Engineer: The target is a MarR family winged helix-turn-helix transcriptional regulator from Acidimicrobiaceae.

Target sequence: MTTSLSTGRRQADAVRAWRAIRRLAHDPDTLAELRRRGEAKGVTPSVAKALIHLAGEPPEAMRSLAEALRCDSSYVTAVVDHLEQQGLAERRPHPTDRRVKVVVLTEAGRRKAAEITAIVDQPPPAFGQLSAEELHQLVGLLEKLLGDPIGEP

Starting minibinder: MSDEEQSFLNRFYIAWYPEAFKAYLKNGFDPKKIKKKLSKTMSPLEKEGFLHMLRNLPEEELELYLQ

In silico complex, binder last:
């Protein structure tokens, strides 16, 4: 009887934690805040996707970029054209095979990618309700659930 | 691109186009129905990017949005 009640409490708290995680993951207010931050920086999702990818990779050919973004070549051409028009990227000859064009970020493009990363890493305001000690403990619990360390910001 | 970065970018699209995502949840991947929710405010660039995101959305991520 006592073991059954103790097991029931543990299961109830596991259900509550799972509900909280799901609610945090797709909370409408959190998503609206993310959109507001992106709009304030003049960033749309397709632009963000391309900039983050290009910032994390060495220069690559248009075909490789299409495969990495899981998009067709006409879409990738439109994305790169848009980035060039905004001064965020350029097509350049490949360093060792001048017949091949590669896409590289400009300095402005690298700065924009960094701004997007900062938006990504900004926690929802509700995290301000936790102390530094509580945040540290939360990270430990979440790493335990994941079975893997969470990278430092 | 890592799985975590991909998952975040999926959420970024969903944050921008919530009505089109609701149409996807309700009707499945039906480009005509999804595009009708996009065409009023969305550039062709963003429209195609959203459709590419939906084609590649992992089932386990989709489950986070099903109520």
């Amino acid at each position: 009887m006592t073991t059954s009640l103790s097991t029931g409490r543990r299961q109830a708290d596991a259900v509550r934690a799972w509900r909280a995680i799901r609610r945090l993951a797709h909370d409408p207010d959190t998503l609206a805040e993310l959109r507001r931050r992106g709009e304030a920086k003049g960033v749309t999702p397709s632009v963000a996707k391309a900039l983050i990818h290009l910032a994390g990779e060495p220069p690559e050919a248009m075909r490789s970029l299409a495969e990495a973004l899981r998009c067709d070549s006409s879409y990738v051409t439109a994305v790169v054209d848009h980035l060039e028009q905004q001064g965020l990227a350029e097509r350049r000859p490949h360093p060792t095979d001048r017949r091949v064009k590669v896409v590289v970020l400009t300095e402005a493009g690298r700065r924009k990618a960094a701004e997007i990363t900062a938006i990504v890493d900004q926690p929802p305001p509700a995290f301000g309700q936790l102390s530094a000690e509580e945040l540290h403990q939360l990270v430990g619990l979440l790493e335990k659930l994941l079975g893997d360390p969470i990278g430092e910001p | 691109m890592s799985d975590e970065e991909q998952s975040f970018l999926n959420r970024f699209y969903i944050a921008w186009y919530p009505e089109a995502f609701k149409a996807y949840l309700k009707n499945g991947f039906d480009p005509k129905k999804i595009k009708k929710k996009l065409s009023k405010t969305m550039s062709p660039l963003e429209k195609e990017g959203f459709l590419h995101m939906l084609r590649n959305l992992p089932e386990e991520e989709l489950e986070l949005y099903l109520q």

Analyst: All structures and outcomes here are computed, and none has been checked by experiment.

Engineer: The first trial makes Y17W and P18D in the binder. Tyr17 rests on target Pro45, and Pro18 grazes target Arg35. Would these substitutions be predicted to make a poorer binder?

Analyst: Yes, a much poorer one, with no reliable bound arrangement. Tryptophan may be too bulky here, or losing proline may alter the start of the binder's second helix. The starting design remains the incumbent.

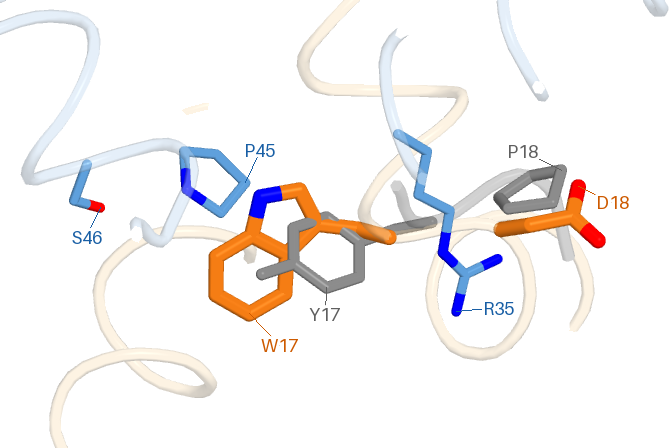
Y17W and P18D near target Arg35, Pro45 and Ser46, with old side chains gray, new ones orange and target residues blue. These views use one predicted model apiece and draw its polar contacts as dashes; the description keeps to bonds found in a majority of the models.

Engineer: Next come L45V and Y65Q. Binder Leu45 lies against target Tyr75, Ala78, Val79 and His82, and Tyr65 against target His26. Is the variant a weaker or stronger partner in the predictions?

Analyst: Far weaker, it appears, and it cannot be placed with confidence. Valine is shorter and less suited to a helix, while glutamine gives up an aromatic ring. Either could be responsible.

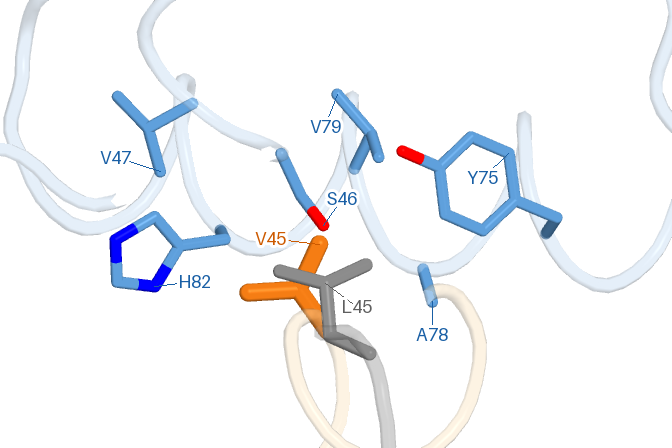
L45V beside target Tyr75, Ala78, Val79 and His82.

Engineer: In the binder's first helix, Leu9 touches target Ala48 and Lys49. Trp16 spreads over target Arg35, Gly38, Glu39 and Val43 through Pro45, with a backbone hydrogen bond to Arg35. Tell me whether L9F with W16M leaves predicted binding better or worse.

Analyst: Better, so both are carried forward. Phe9 also reaches target Ile52, while Met16 keeps only its packing on Arg35, Gly38 and Pro45. Binder Met1 and Asp3 now engage target Arg70, and Gln6 hydrogen-bonds to target Lys49. A larger residue at 9 and a slimmer one at 16 may seat the helix better, though their contributions cannot be separated.

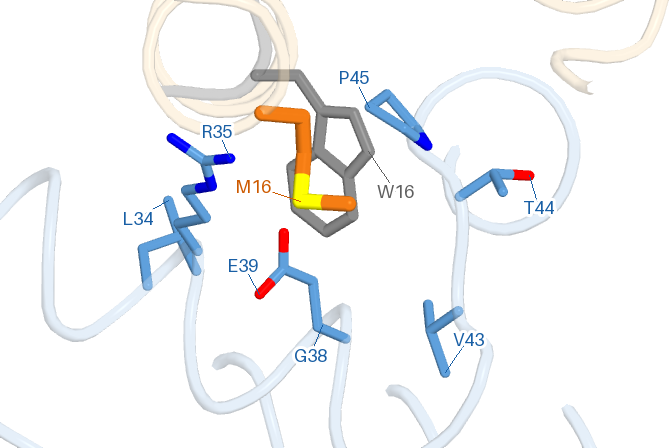
W16M among target Arg35, Gly38, Glu39 and Pro45.

Engineer: Besides that bond, Gln6 leans on target Arg70. Binder Phe12 sits against target Leu34, Val43 and Pro45. Evaluate Q6K with F12Y against the incumbent.

Analyst: It is predicted to underperform by a wide margin. Lys6 loses the bond to Lys49 and brings positive charge close to Arg70, while Tyr12 loses Val43. Charge repulsion and a hydroxyl in a largely nonpolar site are both plausible costs.

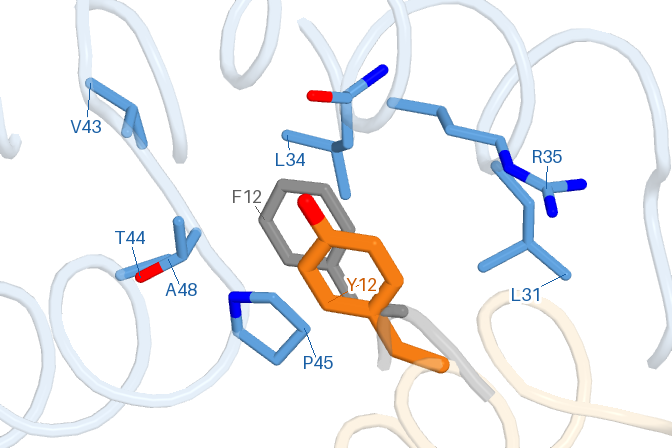
F12Y near target Leu34, Val43 and Pro45.

Engineer: Suppose Q6H and K47A were present. Gln6 still meets target Lys49 and Arg70, and binder Lys47 has no lasting target contact. Would modelled binding be poorer?

Analyst: No, better, and this becomes the incumbent. His6 hydrogen-bonds to target Lys49, Arg70 and the Ala68 backbone, and packs against Leu69 and Arg70. A neutral ring that both donates and accepts hydrogen bonds seems to suit this basic patch. Ala47 makes no steady contact, but an indirect contribution remains possible.

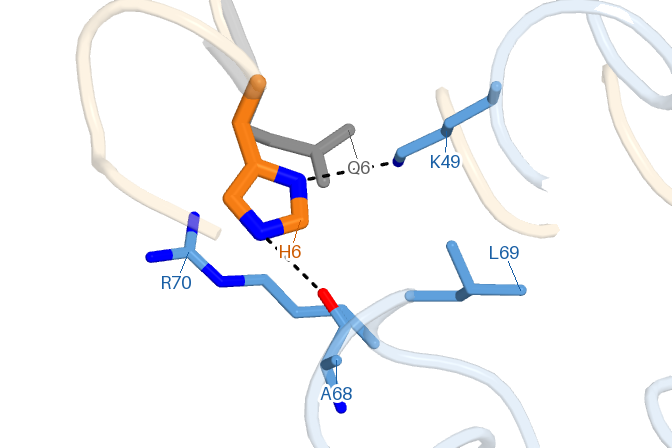
Q6H among target Lys49, Ala68, Leu69 and Arg70.

Engineer: Now D3Y and E46S. Binder Asp3 forms a salt bridge with target Arg70. Binder Glu46 hydrogen-bonds to target Thr44 and Ser46 and to the backbone of Ser46 and Val47. Is this a weaker or stronger predicted partner?

Analyst: Much weaker, it appears. Tyr3 finds no steady partner, and the new serine only brushes Thr44 and Ser46. Glutamate probably caps the start of a target helix, where exposed backbone amides welcome a carboxylate, and serine seems too short for that. The lost salt bridge may matter too.

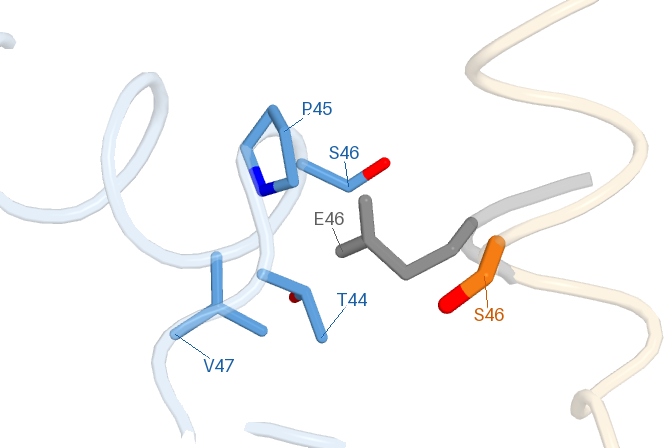
E46S beside target Thr44, Ser46 and Val47.

Engineer: H6Q with E46H changes the residues bonding to the target's Lys49–Arg70 patch and to its Thr44–Val47 stretch. Tell me whether computed binding is better or worse.

Analyst: Far worse. Gln6 keeps the Lys49 bond but loses those to Arg70 and Ala68, and binder His46 merely rests on Thr44. Earlier incumbents had Gln6 too, so it may explain only part of the drop. Histidine is likely a poor stand-in for the carboxylate.

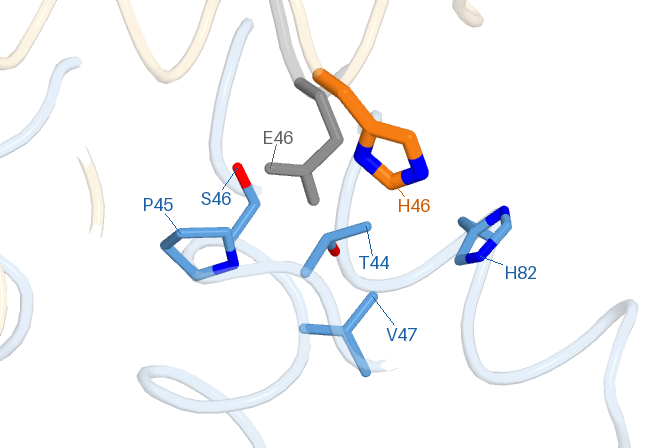
E46H near target Thr44, Ser46 and Val47.

Engineer: Evaluate F8Q with E46F. Binder Phe8 contacts target Leu34 and Val120, and Glu46 has its hydrogen bonds around target Ser46.

Analyst: It is expected to fall far below the incumbent, and no convincing complex emerges. A polar amide replaces a ring on a greasy surface, and a ring replaces a hydrogen-bond acceptor at a polar site. Both look like mismatches.

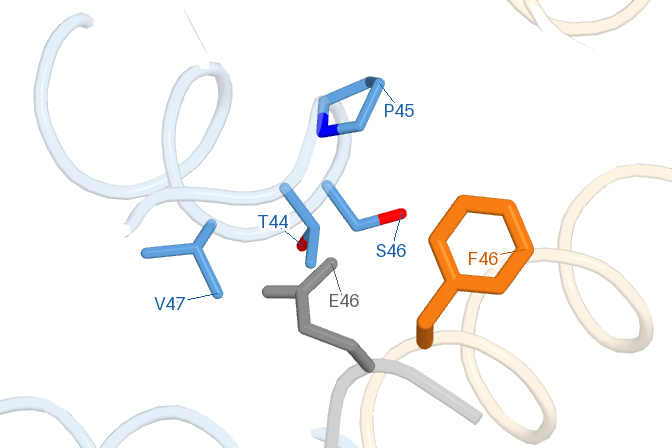
E46F with target Thr44, Pro45, Ser46 and Val47.

Engineer: Suppose we had H6Y and F12Y. His6 bonds to target Lys49, Ala68 and Arg70, and Phe12 now covers target Leu34, Gly38 and Val43 through Pro45. Would predicted binding be poorer?

Analyst: Yes, poorer. Tyr6 lies against Lys49 and Arg70 without histidine's hydrogen bonds. Tyr12 gains a bond to the Val43 backbone, but its packing shrinks to Leu34 and Pro45. The new bond apparently does not repay the combined losses.

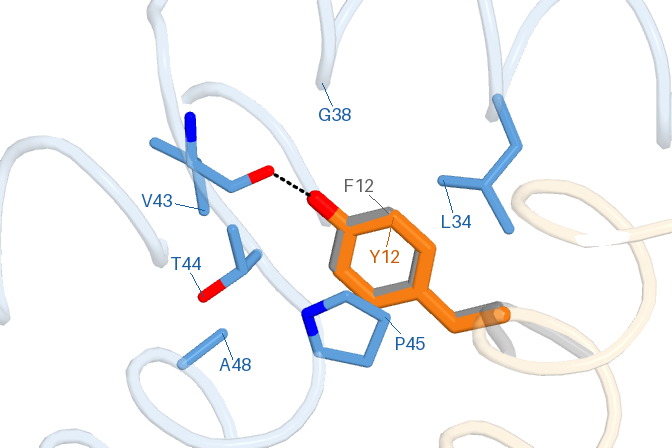
F12Y among target Leu34, Gly38, Val43 and Pro45.

Engineer: Binder Pro18 now rests on target Arg35, and Asn56 hydrogen-bonds to the backbone of target Arg70. With P18L and N56H, is the modelled partner weaker or stronger?

Analyst: Weaker, it appears. Leu18 has no steady contact, His56 only skims Arg70, and binder Arg11 loses its bond to the target Ala25 backbone. Proline's rigidity and asparagine's compact amide may each suit the local geometry.

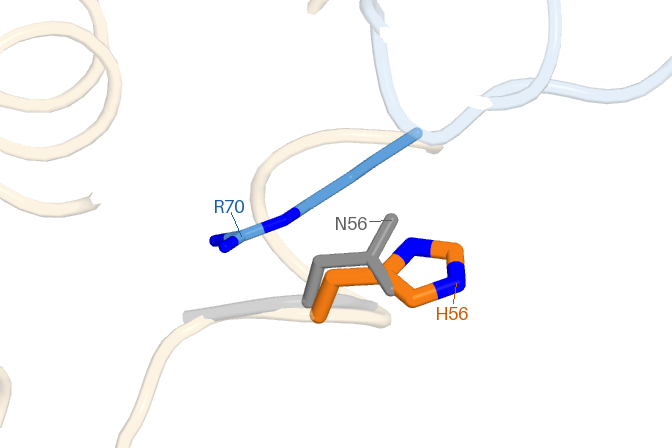
N56H beside target Arg70.

Engineer: Next are F12M and Y13F. Phe12 occupies the site around target Leu34 and Val43, while binder Tyr13 packs against target Pro45 and Ser46 and hydrogen-bonds to the latter. Tell me whether predicted binding is better or worse.

Analyst: Much worse. Met12 retains just a glancing contact with Pro45, and Phe13 keeps its packing but cannot make the bond. Flexible methionine probably fills the site less well than a flat ring, and the missing hydroxyl may add to the loss.

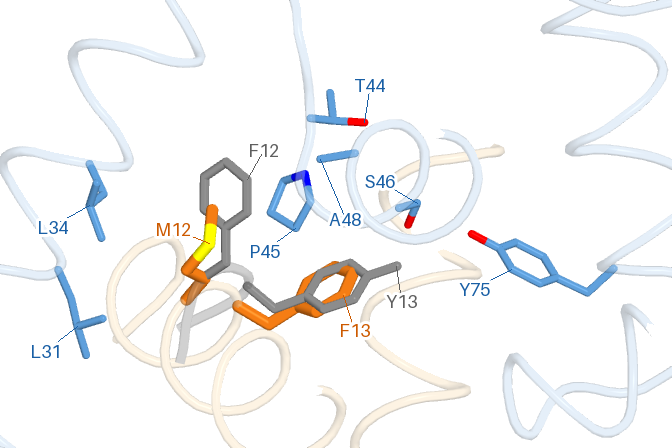
F12M and Y13F near target Leu34, Pro45 and Ser46.

Engineer: Evaluate Y13F with M16L. Tyr13 has that bond to target Ser46, and Met16 lies across target Arg35, Gly38 and Pro45.

Analyst: It is predicted to underperform the incumbent badly. Phe13 touches only Pro45, and Leu16 gains a backbone bond to Arg35 but leaves Gly38. Both Phe13 variants fare very poorly, which suggests the hydroxyl matters, although neither isolates it.

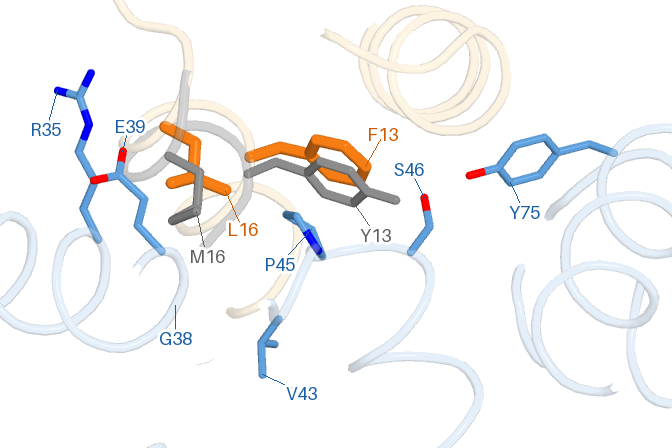
M16L and Y13F near target Arg35, Gly38, Pro45 and Ser46.

Engineer: Suppose K40E and H52W were present. Binder Lys40 has no regular target contact, and His52 sits against target Cys71, Asp72 and Tyr75. Would predicted binding be poorer?

Analyst: No, better, and both join the incumbent. Trp52 touches the same residues and Glu40 stays clear of the target, so the contacts do not explain the gain. The larger ring may bury more surface, or the charge reversal may help indirectly.

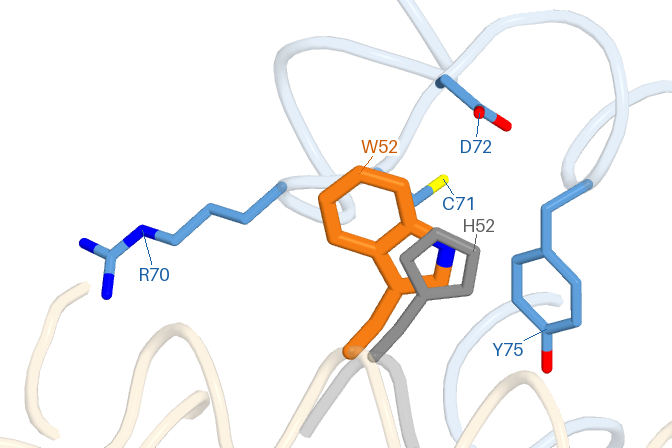
H52W beside target Cys71, Asp72 and Tyr75.

Engineer: Now F9P and Y17R. Binder Phe9 covers target Ala48, Lys49 and Ile52, and Tyr17 meets target Pro45. Is the variant a weaker or stronger predicted partner?

Analyst: Far weaker, it appears, with no trustworthy placement. Proline likely disrupts the binder's first helix as well as removing a ring. Arginine may also be unwelcome in the neighborhood of target Arg35.

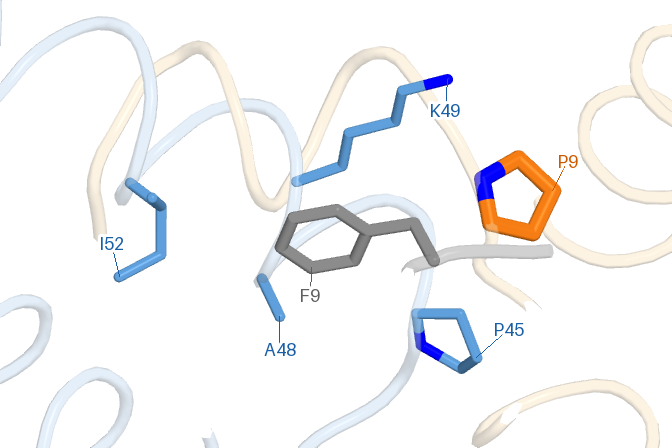
F9P, laid onto the earlier design's pose, near target Ala48, Lys49 and Ile52.

Engineer: Take F8W and M16R, where Phe8 contacts target Leu34 and Val120, and Met16 contacts target Arg35, Gly38 and Pro45. Tell me whether computed binding is better or worse.

Analyst: Much worse, and the bound arrangement is uncertain. Tryptophan could crowd the space that phenylalanine fills, and Arg16 could repel target Arg35. Without a dependable structure, both are conjecture.

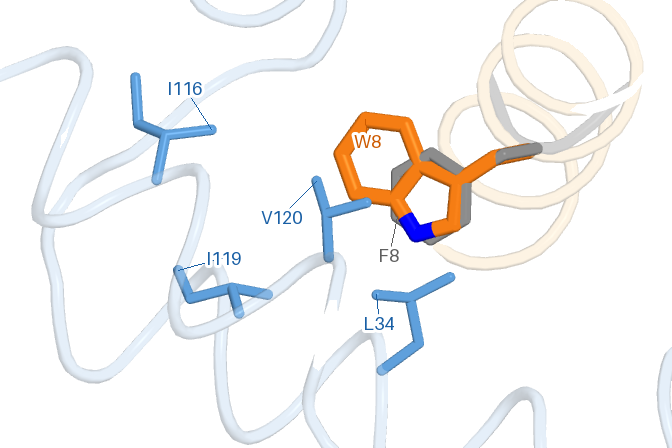
F8W, laid onto the earlier design's pose, near target Leu34, Ile116, Ile119 and Val120.

Engineer: Evaluate L45I with L64W. Binder Leu45 packs against target Tyr75, Ala78, Val79 and His82, with a backbone bond to Tyr75. Leu64 touches target Arg22 and His26.

Analyst: It probably matches the incumbent in predicted binding, so neither substitution is kept. Ile45 loses its packing on Tyr75 but keeps the rest and adds a backbone bond to target Ser46. Trp64 has the same neighbors as leucine. Both sites seem tolerant of these hydrophobic replacements, unless opposing effects cancel.

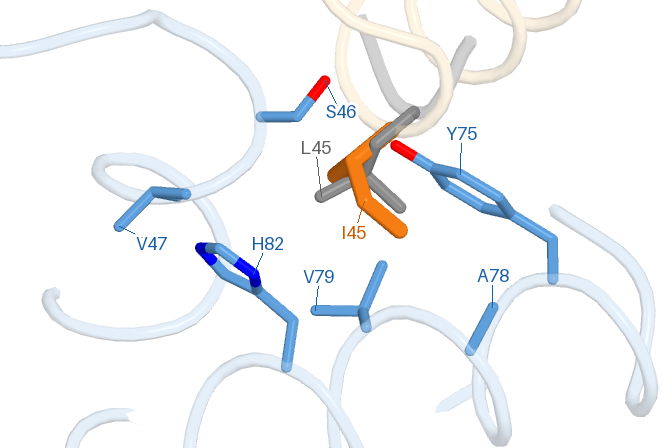
L45I among target Ser46, Tyr75, Ala78, Val79 and His82.

Engineer: Which design comes out best overall?

Analyst: The one carrying Q6H, L9F, W16M, K40E, K47A and H52W. Its interface is modelled with confidence, and its predicted binding is far better than the starting design's.

Final sequence: MSDEEHSFFNRFYIAMYPEAFKAYLKNGFDPKKIKKKLSETMSPLEAEGFLWMLRNLPEEELELYLQ

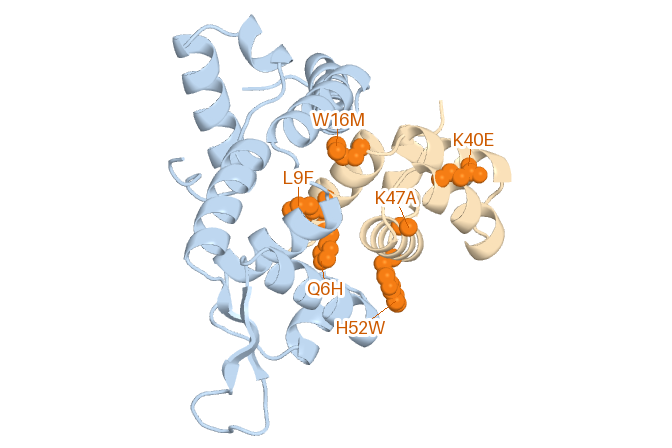
The final complex, with the target pale blue, the binder pale orange and side chains that differ from the start as orange spheres.

Engineer: What does this target want from a binder?

Analyst: Substitutions come in pairs here, so preferences at single positions are inferences. The predictions favor a first helix with phenylalanine at 8, 9 and 12, covering target Leu34, Val43, Ala48, Ile52 and Val120, and methionine at 16 against target Gly38 and Pro45. On the fourth helix, they favor leucine or isoleucine at 45 against target Val79 and His82, and tryptophan at 52 beside target Tyr75.

They also favor well-placed polar groups: binder Asp3, His6 and Asn56 around target Arg70, the Tyr13 hydroxyl on target Ser46, and the Glu46 carboxylate at the start of that target helix.

They disfavor positive charge facing target Arg35 or Arg70, proline within the first helix, and the replacements tried at binder 8, 12, 17 and 18. Every variant that gives up Glu46 or the Tyr13 hydroxyl is predicted to bind far worse.